# Fitting a nanobody to the strand face of ribosomal protein eL20

This site on eL20, an archaeal protein of the large ribosomal subunit, poses a problem of mixed chemistry. Its strands present small and nonpolar side chains alongside polar and charged ones, and an adjoining helix adds more charge. A binder has to cover the nonpolar surface without stranding polar groups, which give up contact with water when they are buried.

The target sequence is: MKAFEVSGQFIESHRKWQPFALEVAAADESAAKEKTLALMGSRHKVKRKNIQIVVVKSLRVEEVTDHAVRHMLEAKK

The starting nanobody (VHH) is: QVQLQESGGGLVQSGGSLRLSCAASRNISDFLRMGWYRQAPGNQRELVASILFDGRARYVDSVKGRFTISRDIAENTVYLQMNSLNPEDTAVYYCKGEIIRPYRVDEYWGKGTQVTVSS

The two are predicted to dock like this:
Amino acid sequence: MKAFEVSGQFIESHRKWQPFALEVAAADESAAKEKTLALMGSRHKVKRKNIQIVVVKSLRVEEVTDHAVRHMLEAKK
Amino acid sequence: QVQLQESGGGLVQSGGSLRLSCAASRNISDFLRMGWYRQAPGNQRELVASILFDGRARYVDSVKGRFTISRDIAENTVYLQMNSLNPEDTAVYYCKGEIIRPYRVDEYWGKGTQVTVSS
């Protein structure tokens, strides 16, 4: 289980493209992207075609700010 | 046409404070993220602190509680308040800006400002 920052842009009806950046815990980049698409769809009620992932960065544990993500990483063992 | 200009570096005694400024040539709310990096001689450039478009700040552990990143959107400037400085903080400090594009992130760097902490 690794930490990633997934960032890009999304668009809601009648609005401009807006940035997003999420921290997620996932096994690899592919899983991080899928988790991000699910989270963005849930939080913003946007279809996947309106979400554009641009960068996936792996994060060191000390770089993680999201408490749930940090907890998941620390719970491994 | 994005330009970043750092200022505020200098020589300071151990335990002292400095405030770094990074002036941007465009509206800083256009950046996905802005941040401060530093590079000491013989080392790789490393993240110090960053601030996202929505104001969320991130710090490396070695500076938490001592450094504060902030921004002033009206002045198009990002700041790094550095307190309780020690000689290990000596480095060239660089401002970085990231702008999101449809298929890439464009990265912009300042020229750097020297911070030297004497014992």
């Amino acid at each position: 289980m690794k930490a990633f920052e997934v960032s890009g842009q999304f668009i809601e009806s009648h609005r401009k493209w807006q940035p997003f950046a999420l921290e997620v815990a996932a096994a690899d980049e592919s899983a991080a992207k899928e988790k991000t698409l699910a989270l963005m769809g849930s939080r913003h009620k946007v279809k996947r075609k309106n979400i554009q992932i641009v960068v996936v960065k792996s994060l060191r544990v000390e770089e993680v700010t999201d408490h749930a993500v940090r907890h998941m990483l620390e719970a491994k063992k | 046409q994005v330009q970043l200009q750092e200022s505020g570096g200098g020589l300071v005694q151990s335990g002292g404070s400095l405030r770094l400024s990074c002036a941007a040539s465009r509206n800083i709310s256009d950046f996905l993220r802005m941040g401060w990096y530093r590079q000491a001689p013989g080392n790789q450039r490393e993240l110090v602190a960053s601030i996202l478009f929505d104001g969320r700040a991130r710090y490396v552990d070695s500076v938490k509680g001592r450094f504060t990143i902030s921004r002033d959107i009206a002045e198009n400037t990002v700041y790094l308040q550095m307190n309780s400085l020690n000689p290990e903080d000596t480095a060239v400090y660089y401002c970085k800006g990231e702008i999101i594009r449809p298929y890439r992130v464009d990265e912009y760097w300042g020229k750097g400002t020297q911070v030297t902490v004497s014992s």

All structures and outcomes here are model predictions, not laboratory measurements. Residues are numbered sequentially along each chain, not by an antibody scheme. Each step edits the best design so far, called the reference, and is compared with it.

## CDR1 and CDR2 around the target's Ala21

Step 1 is Phe53Tyr in CDR2, and it would seem to leave predicted affinity about where it was. The binder's Phe53 rests on the target's Pro19 and Phe20. Tyrosine keeps both, adds packing on Ala21 and hydrogen-bonds to that residue's backbone, while the binder's Ile100 picks up the target's Gln9. A new hydrogen bond often just replaces one to water, which may be why little changes. The reference keeps Phe53.

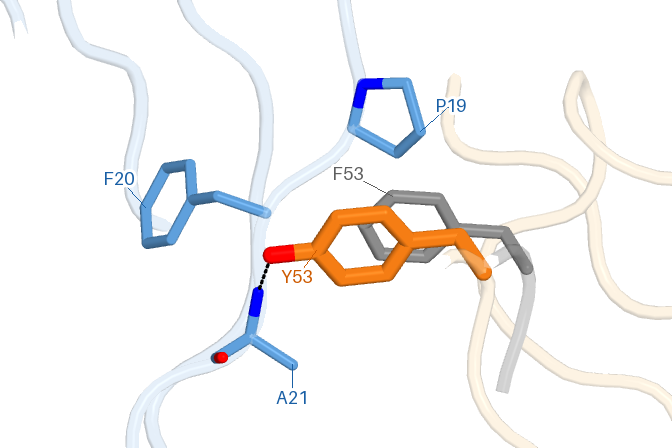
Phe53Tyr beside Pro19, Phe20 and Ala21, with the old side chain gray, the new one orange and target residues blue. In every panel, a dashed line is a polar contact in that particular model; the text goes by what most predictions agree on, which may be fewer bonds.

Step 2 makes Leu32Phe in CDR1, and the variant's predicted binding surpasses that of the reference. Leucine packs only on the target's Ser7, whereas phenylalanine also reaches Pro19 and Ala21. The binder's Ile100 again gains Gln9. A flat ring plausibly suits a patch where small side chains leave room to lie close to the strands. This design becomes the reference.

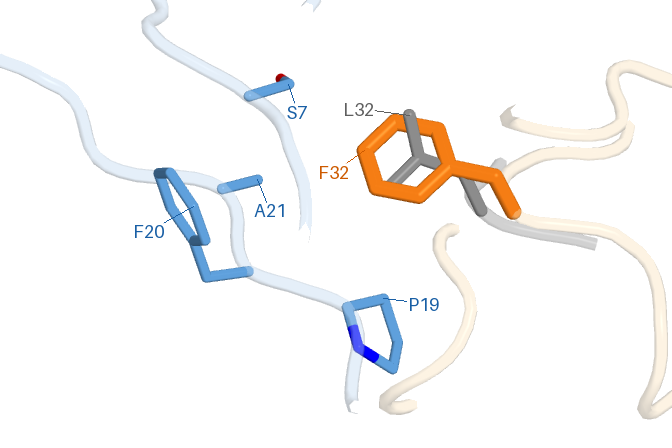
Leu32Phe with the target's Ser7, Pro19, Phe20 and Ala21.

If the binder takes on Arg56Tyr in CDR2, as in step 3, its engagement with the target is expected to be severely impaired. Arg56 hydrogen-bonds to the backbone of the target's Ala21. With tyrosine, the model cannot place the binder reliably, so there are no new contacts to read. A rigid ring may be unable to stand in for arginine's long, flexible hydrogen-bond donor. Arg56 stays.

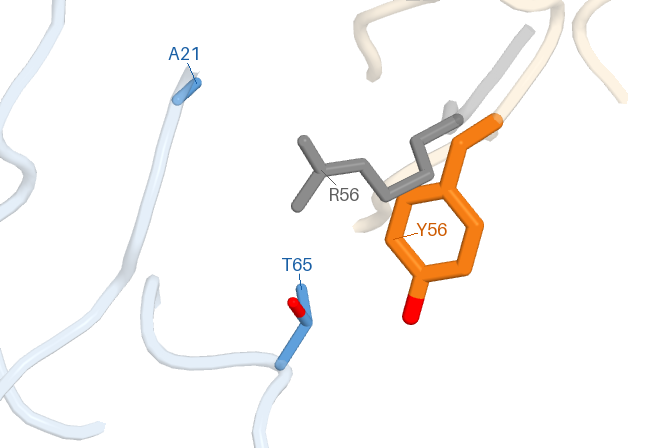
Arg56Tyr with the target's Ala21 and Thr65.

## The Trp17 loop and the acidic patch

After Pro102Leu in CDR3, step 4, the binder is predicted to bind tighter. Proline only grazes the target's Gln9 and Gln52, while leucine settles against Trp17 and Gln52. Elsewhere, the backbone of the binder's Arg101 gains a hydrogen bond to Gln9, and its Arg58 comes near the target's like-charged Lys57. The likely benefit is a nonpolar side chain long enough to meet the tryptophan ring, though removing proline may also free the loop. Leu102 joins the reference.

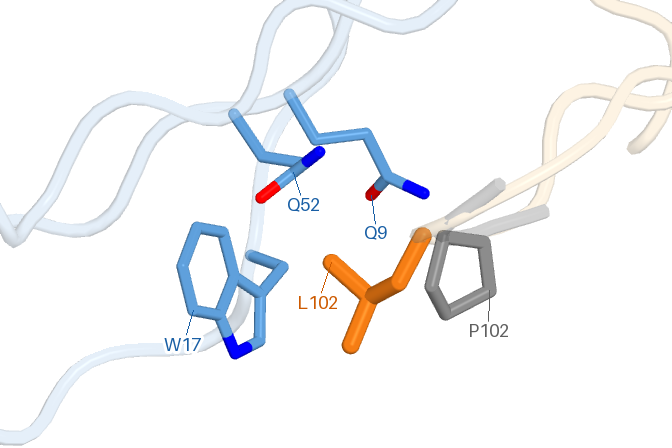
Pro102Leu with the target's Gln9, Trp17 and Gln52.

Step 5, Arg58Trp in CDR2, would seem to lower predicted affinity. Arg58 forms salt bridges with the target's Glu5 and Glu23, packs on Leu59 and Glu63, and hydrogen-bonds to the Glu63 backbone. Tryptophan gives up the salt bridges, packs on Glu63 and Thr65, and bonds to the Glu62 backbone instead. The binder's Arg101 also loses its bond to Gln9. The bulky ring's contacts apparently do not repay these losses, and the edit is dropped.

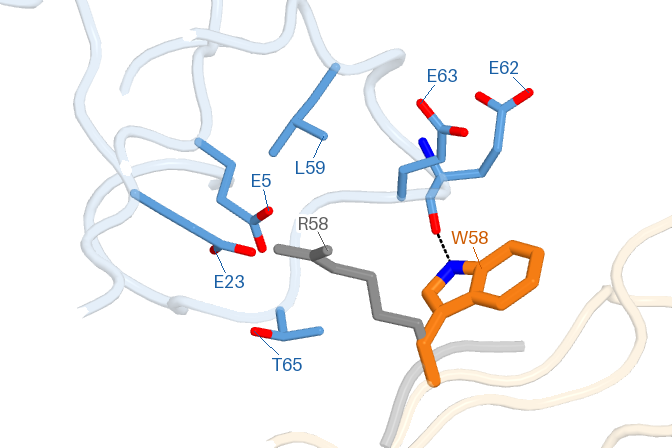
Arg58Trp among the target's Glu5, Glu23, Leu59, Glu62, Glu63 and Thr65.

Step 6 pairs Leu52Asn/Arg56Thr in CDR2, and computed binding trails that of the reference. Leu52 has only glancing contact with the target's Glu5 and Ala21, while asparagine hydrogen-bonds to Glu5. Threonine at 56 packs on the target's Thr65 but lacks arginine's bond to Ala21. That loss would fit step 3, although the two edits cannot be judged separately. Neither is kept.

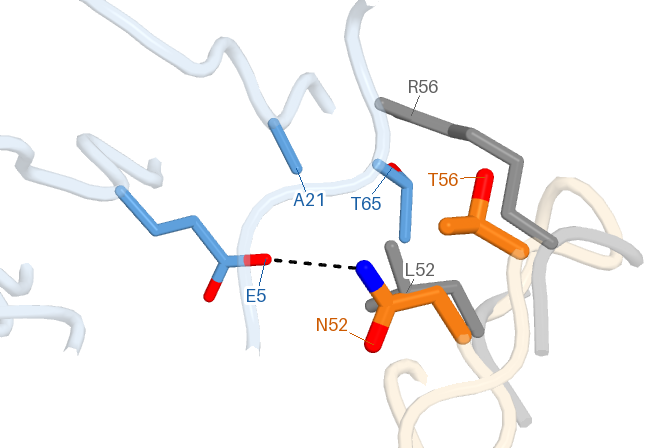
Leu52Asn/Arg56Thr with the target's Glu5, Ala21 and Thr65.

With Leu102Thr, step 7, engagement is expected to be impaired. Leucine's packing on the target's Trp17 and Gln52 gives way to faint contact with Gln9, Gln52 and Val54, and the binder's Tyr103 slips off Gln52. Threonine, like proline, seems too short to reach the tryptophan. Since it also lacks proline's ring, loop freedom alone is unlikely to explain step 4. Leu102 remains.

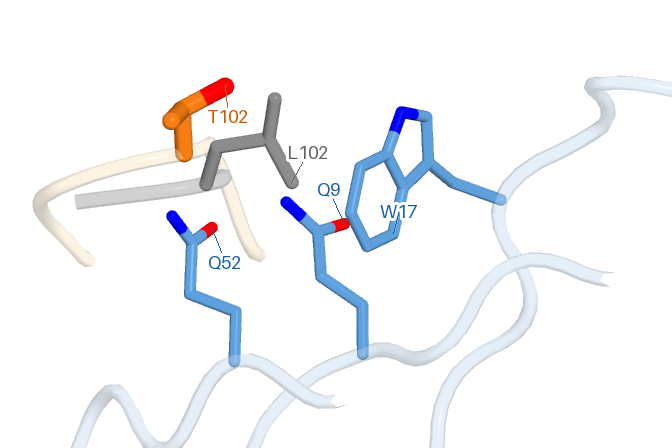
Leu102Thr with the target's Gln9, Trp17 and Gln52.

After Arg58Gln in step 8, the modelled binder likely binds more loosely. Glutamine packs only on the target's Thr65, forfeiting the salt bridges to Glu5 and Glu23 and the contacts with Leu59 and Glu63. It appears to remove arginine's interactions while offering little in exchange, so the reference is unchanged.

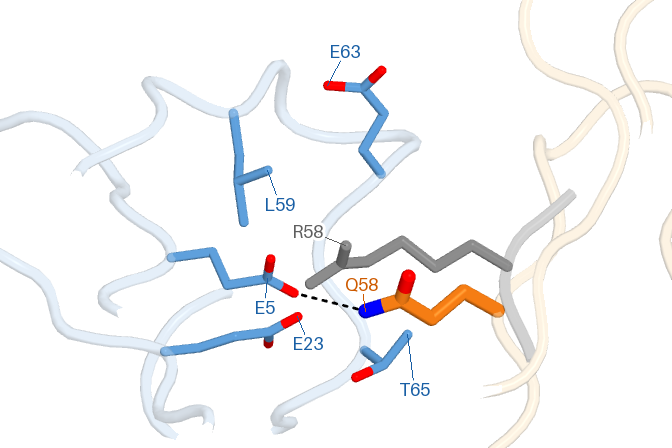
Arg58Gln with the target's Glu5, Glu23, Leu59, Glu63 and Thr65.

Step 9 is Arg56Met, which would seem to leave predicted affinity lower. Methionine is long and flexible like arginine, but its side chain cannot donate a hydrogen bond. The link to the target's Ala21 backbone disappears, and no stable contact replaces it. This suggests that arginine's polar tip matters, and that length alone is insufficient. Arg56 is retained.

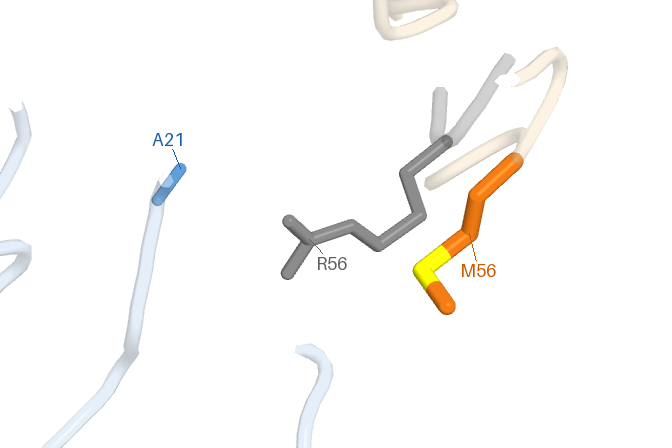
Arg56Met beside the target's Ala21.

## The strands around Ser7 and their margins

Step 10 combines Phe32Thr/Leu52Phe, and predicted binding falls far behind that of the reference. The edits remove the ring that covers the target's Ser7, Pro19 and Ala21 and put one at position 52, where leucine only skims Glu5 and Ala21. No dependable complex emerges. Lost coverage at 32, crowding at 52 or both could be responsible, and the pair is discarded.

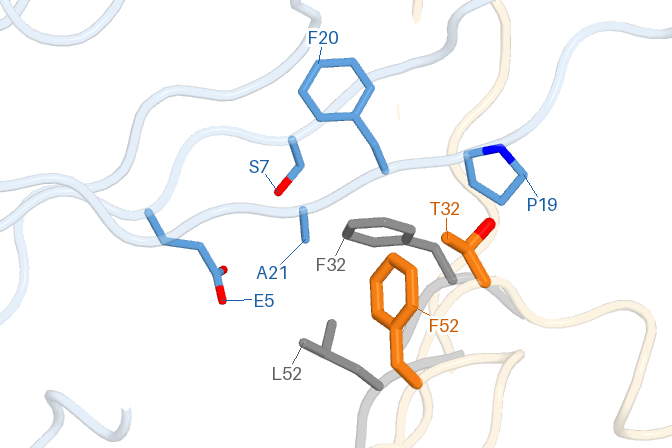
Phe32Thr/Leu52Phe with the target's Glu5, Ser7, Pro19, Phe20 and Ala21.

If the binder takes on Arg58Tyr/Ile100Ala, step 11, its engagement is expected to be badly impaired. In the reference, Ile100 of CDR3 packs on the target's Ser7, Gly8, Gln9 and Val54, and its backbone hydrogen-bonds to Gln9. Alanine removes most of that side chain just as tyrosine removes the charge at 58. The binder's placement becomes uncertain, and the damage cannot be assigned to either edit. Both are set aside.

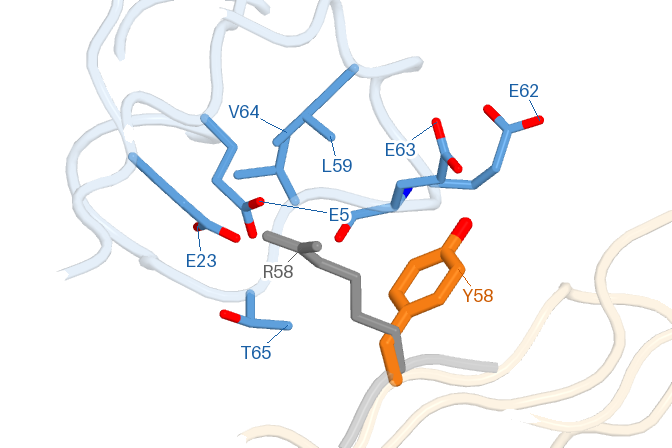
Arg58Tyr, with the variant laid onto the earlier design's pose, near the target's Glu5, Glu23, Leu59, Glu62, Glu63, Val64 and Thr65.

After Phe32Trp, step 12, the binder is predicted to bind much more loosely. Tryptophan keeps contact with the target's Ser7 but loses Pro19 and Ala21. A larger ring need not cover more of the target, and this one probably cannot lie where phenylalanine does. With leucine also less favorable, the patch seems to select for a particular size and shape. Phe32 stays.

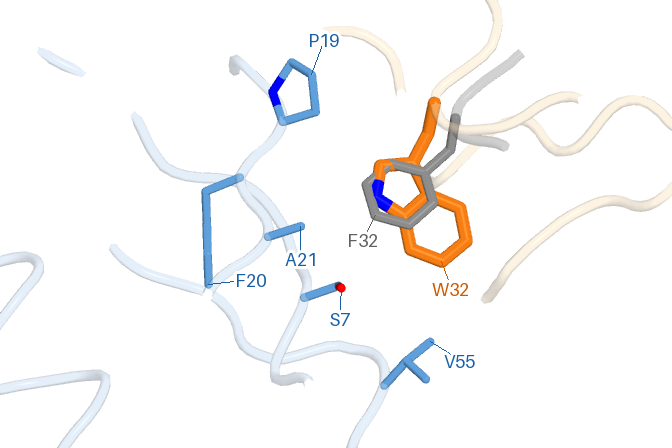
Phe32Trp with the target's Ser7, Pro19, Phe20, Ala21 and Val55.

Step 13, Leu102Phe/Tyr103Lys in CDR3, would seem to reduce predicted affinity. Phenylalanine holds the target's Gln52 but misses Trp17, and lysine only brushes Gln52 and Val54 where tyrosine packed on Gln52. The binder's Ile100 also loses Ser7 and Val54, and its Arg101 loses the bond to Gln9. The loop as a whole appears less well seated, though either edit could be the cause. Neither is carried forward.

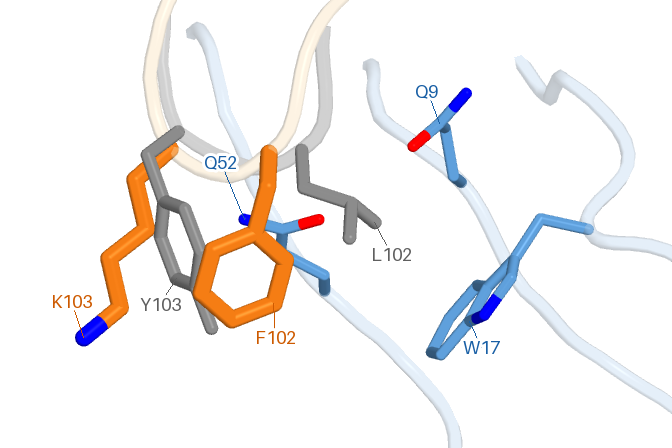
Leu102Phe/Tyr103Lys with the target's Gln9, Trp17 and Gln52.

Step 14 makes Arg33Asn in CDR1, and computed binding trails the reference by a wide margin. Arg33 forms a salt bridge with the target's Glu5, despite sitting near Lys57. Asparagine, shorter and neutral, finds no lasting partner. The binder's Phe32 also loses Ala21 and its Ile100 loses Ser7, so the salt bridge may help hold the neighboring packing in place. The reference keeps Arg33.

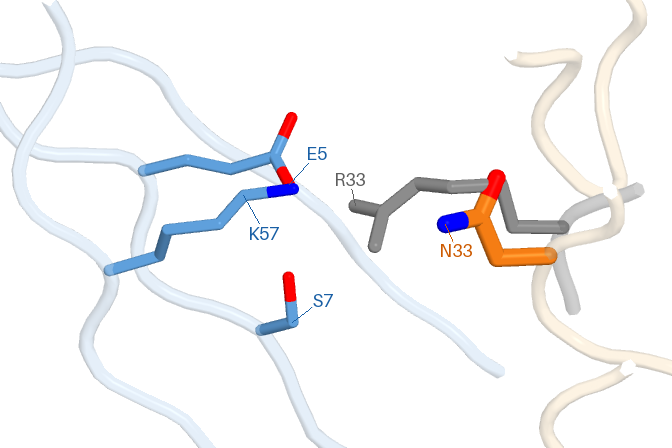
Arg33Asn with the target's Glu5, Ser7 and Lys57.

## The Glu62 helix and the strand face

With Ala57Ile/Arg58Val in CDR2, step 15, engagement is expected to be enhanced. Isoleucine, like alanine, hardly meets the target's Thr65. Valine packs on Glu63, giving up arginine's salt bridges and backbone bond but also its closeness to the target's Lys57. In the binder's framework, Val60 now packs on the target's Glu62, and the Asp61 backbone hydrogen-bonds to it.

The salt bridges from position 58 are therefore dispensable in this combination. Both new residues are beta-branched and favor an extended backbone, which may help this stretch settle against the helix. Neither edit is tested alone, so the credit belongs to the pair, which enters the reference.

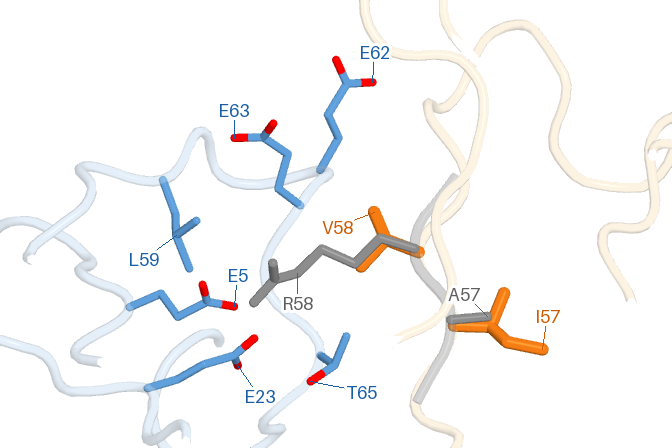
Ala57Ile/Arg58Val with the target's Glu5, Glu23, Leu59, Glu62, Glu63 and Thr65.

After Ile100Ser, step 16, the binder is predicted to bind far more loosely. Isoleucine lies across the target's Ser7, Gly8 and Val54, and with serine the model finds no trustworthy arrangement. Serine could in principle keep the backbone bond to Gln9, so the missing nonpolar bulk is the likelier cause. Glycine has no side chain and leaves a space that isoleucine can fill. This also fits step 11, and Ile100 stays.

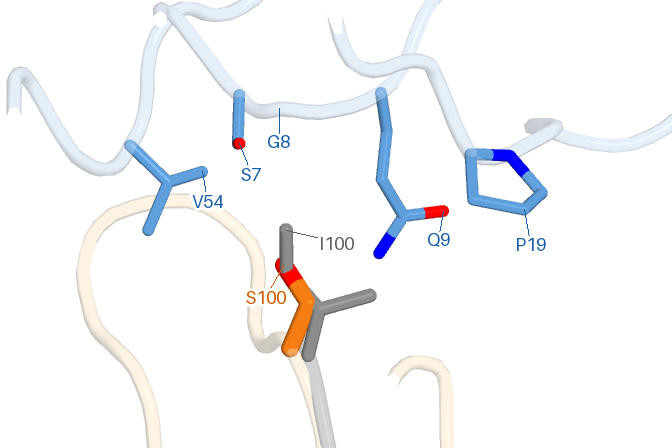
Ile100Ser, with the variant laid onto the earlier design's pose, near the target's Ser7, Gly8, Gln9, Pro19 and Val54.

Step 17, Arg101Asn in CDR3, would seem to leave predicted affinity essentially unchanged. Arg101 bonds to the target's Gln9 through its backbone, whereas Asn101 only skims Gln9 and Val54. The binder's Tyr103 loses Gln52, but its Leu102 gains Gln9 and its Phe32 gains Phe20. These shifts may offset one another, and the charge at 101 appears to matter little. The reference stands.

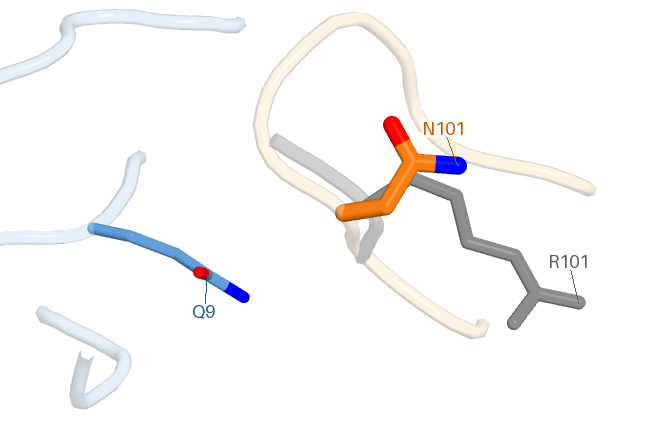
Arg101Asn beside the target's Gln9.

Step 18 is Phe53Met, and the variant's predicted binding trails that of the reference. Methionine keeps the target's Pro19 but loses Phe20, and the binder's Phe32 picking up Phe20 does not seem to compensate. Read with the tyrosine of step 1, this suggests that position 53 benefits from an aromatic ring spanning both residues. Phe53 is kept.

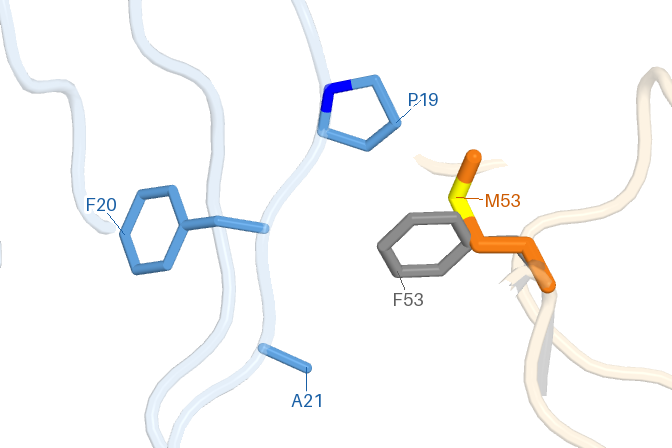
Phe53Met with the target's Pro19, Phe20 and Ala21.

## What this target wants from a binder

The best design is the reference from step 15, carrying Leu32Phe/Ala57Ile/Arg58Val/Pro102Leu. It is predicted to bind far better than the starting nanobody, and its interface is modelled with confidence.

Its sequence is: QVQLQESGGGLVQSGGSLRLSCAASRNISDFFRMGWYRQAPGNQRELVASILFDGRIVYVDSVKGRFTISRDIAENTVYLQMNSLNPEDTAVYYCKGEIIRLYRVDEYWGKGTQVTVSS

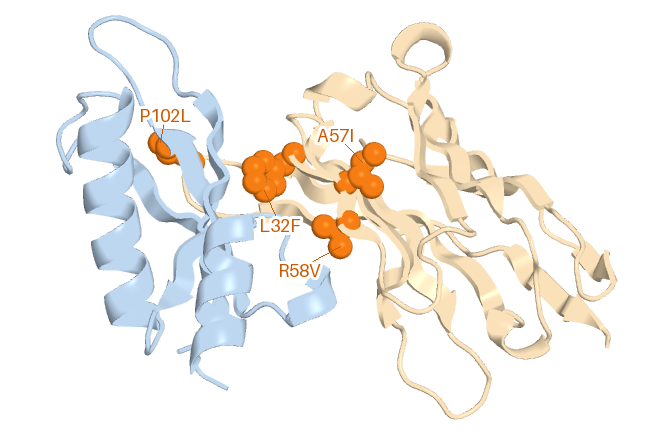
The whole final complex, with the target pale blue, the binder pale orange and the side chains that differ from the start as orange spheres.

The predictions favor closely fitted nonpolar side chains across the strand face. The binder's position 32 suits phenylalanine over the target's Ser7, Pro19 and Ala21, and position 53 suits phenylalanine or tyrosine over Pro19 and Phe20. In CDR3, they favor isoleucine at 100 over Gly8 and Val54, and leucine at 102 against Trp17 and Gln52.

They also favor arginine at the binder's position 33, pairing with the target's Glu5, and at 56, bonding to the Ala21 backbone. Other arginines are more negotiable. Position 101 tolerates asparagine, and Val58 together with Ile57 is preferred to the original pair, with the binder's framework meeting the target's Glu62.

The predictions argue against tryptophan at 32, methionine at 53, small polar residues at 100 or 102, removing the arginine at 33 or 56, and tryptophan or glutamine alone at 58. On this surface, they favor a side chain that fits its patch over one that is simply larger or adds a hydrogen bond.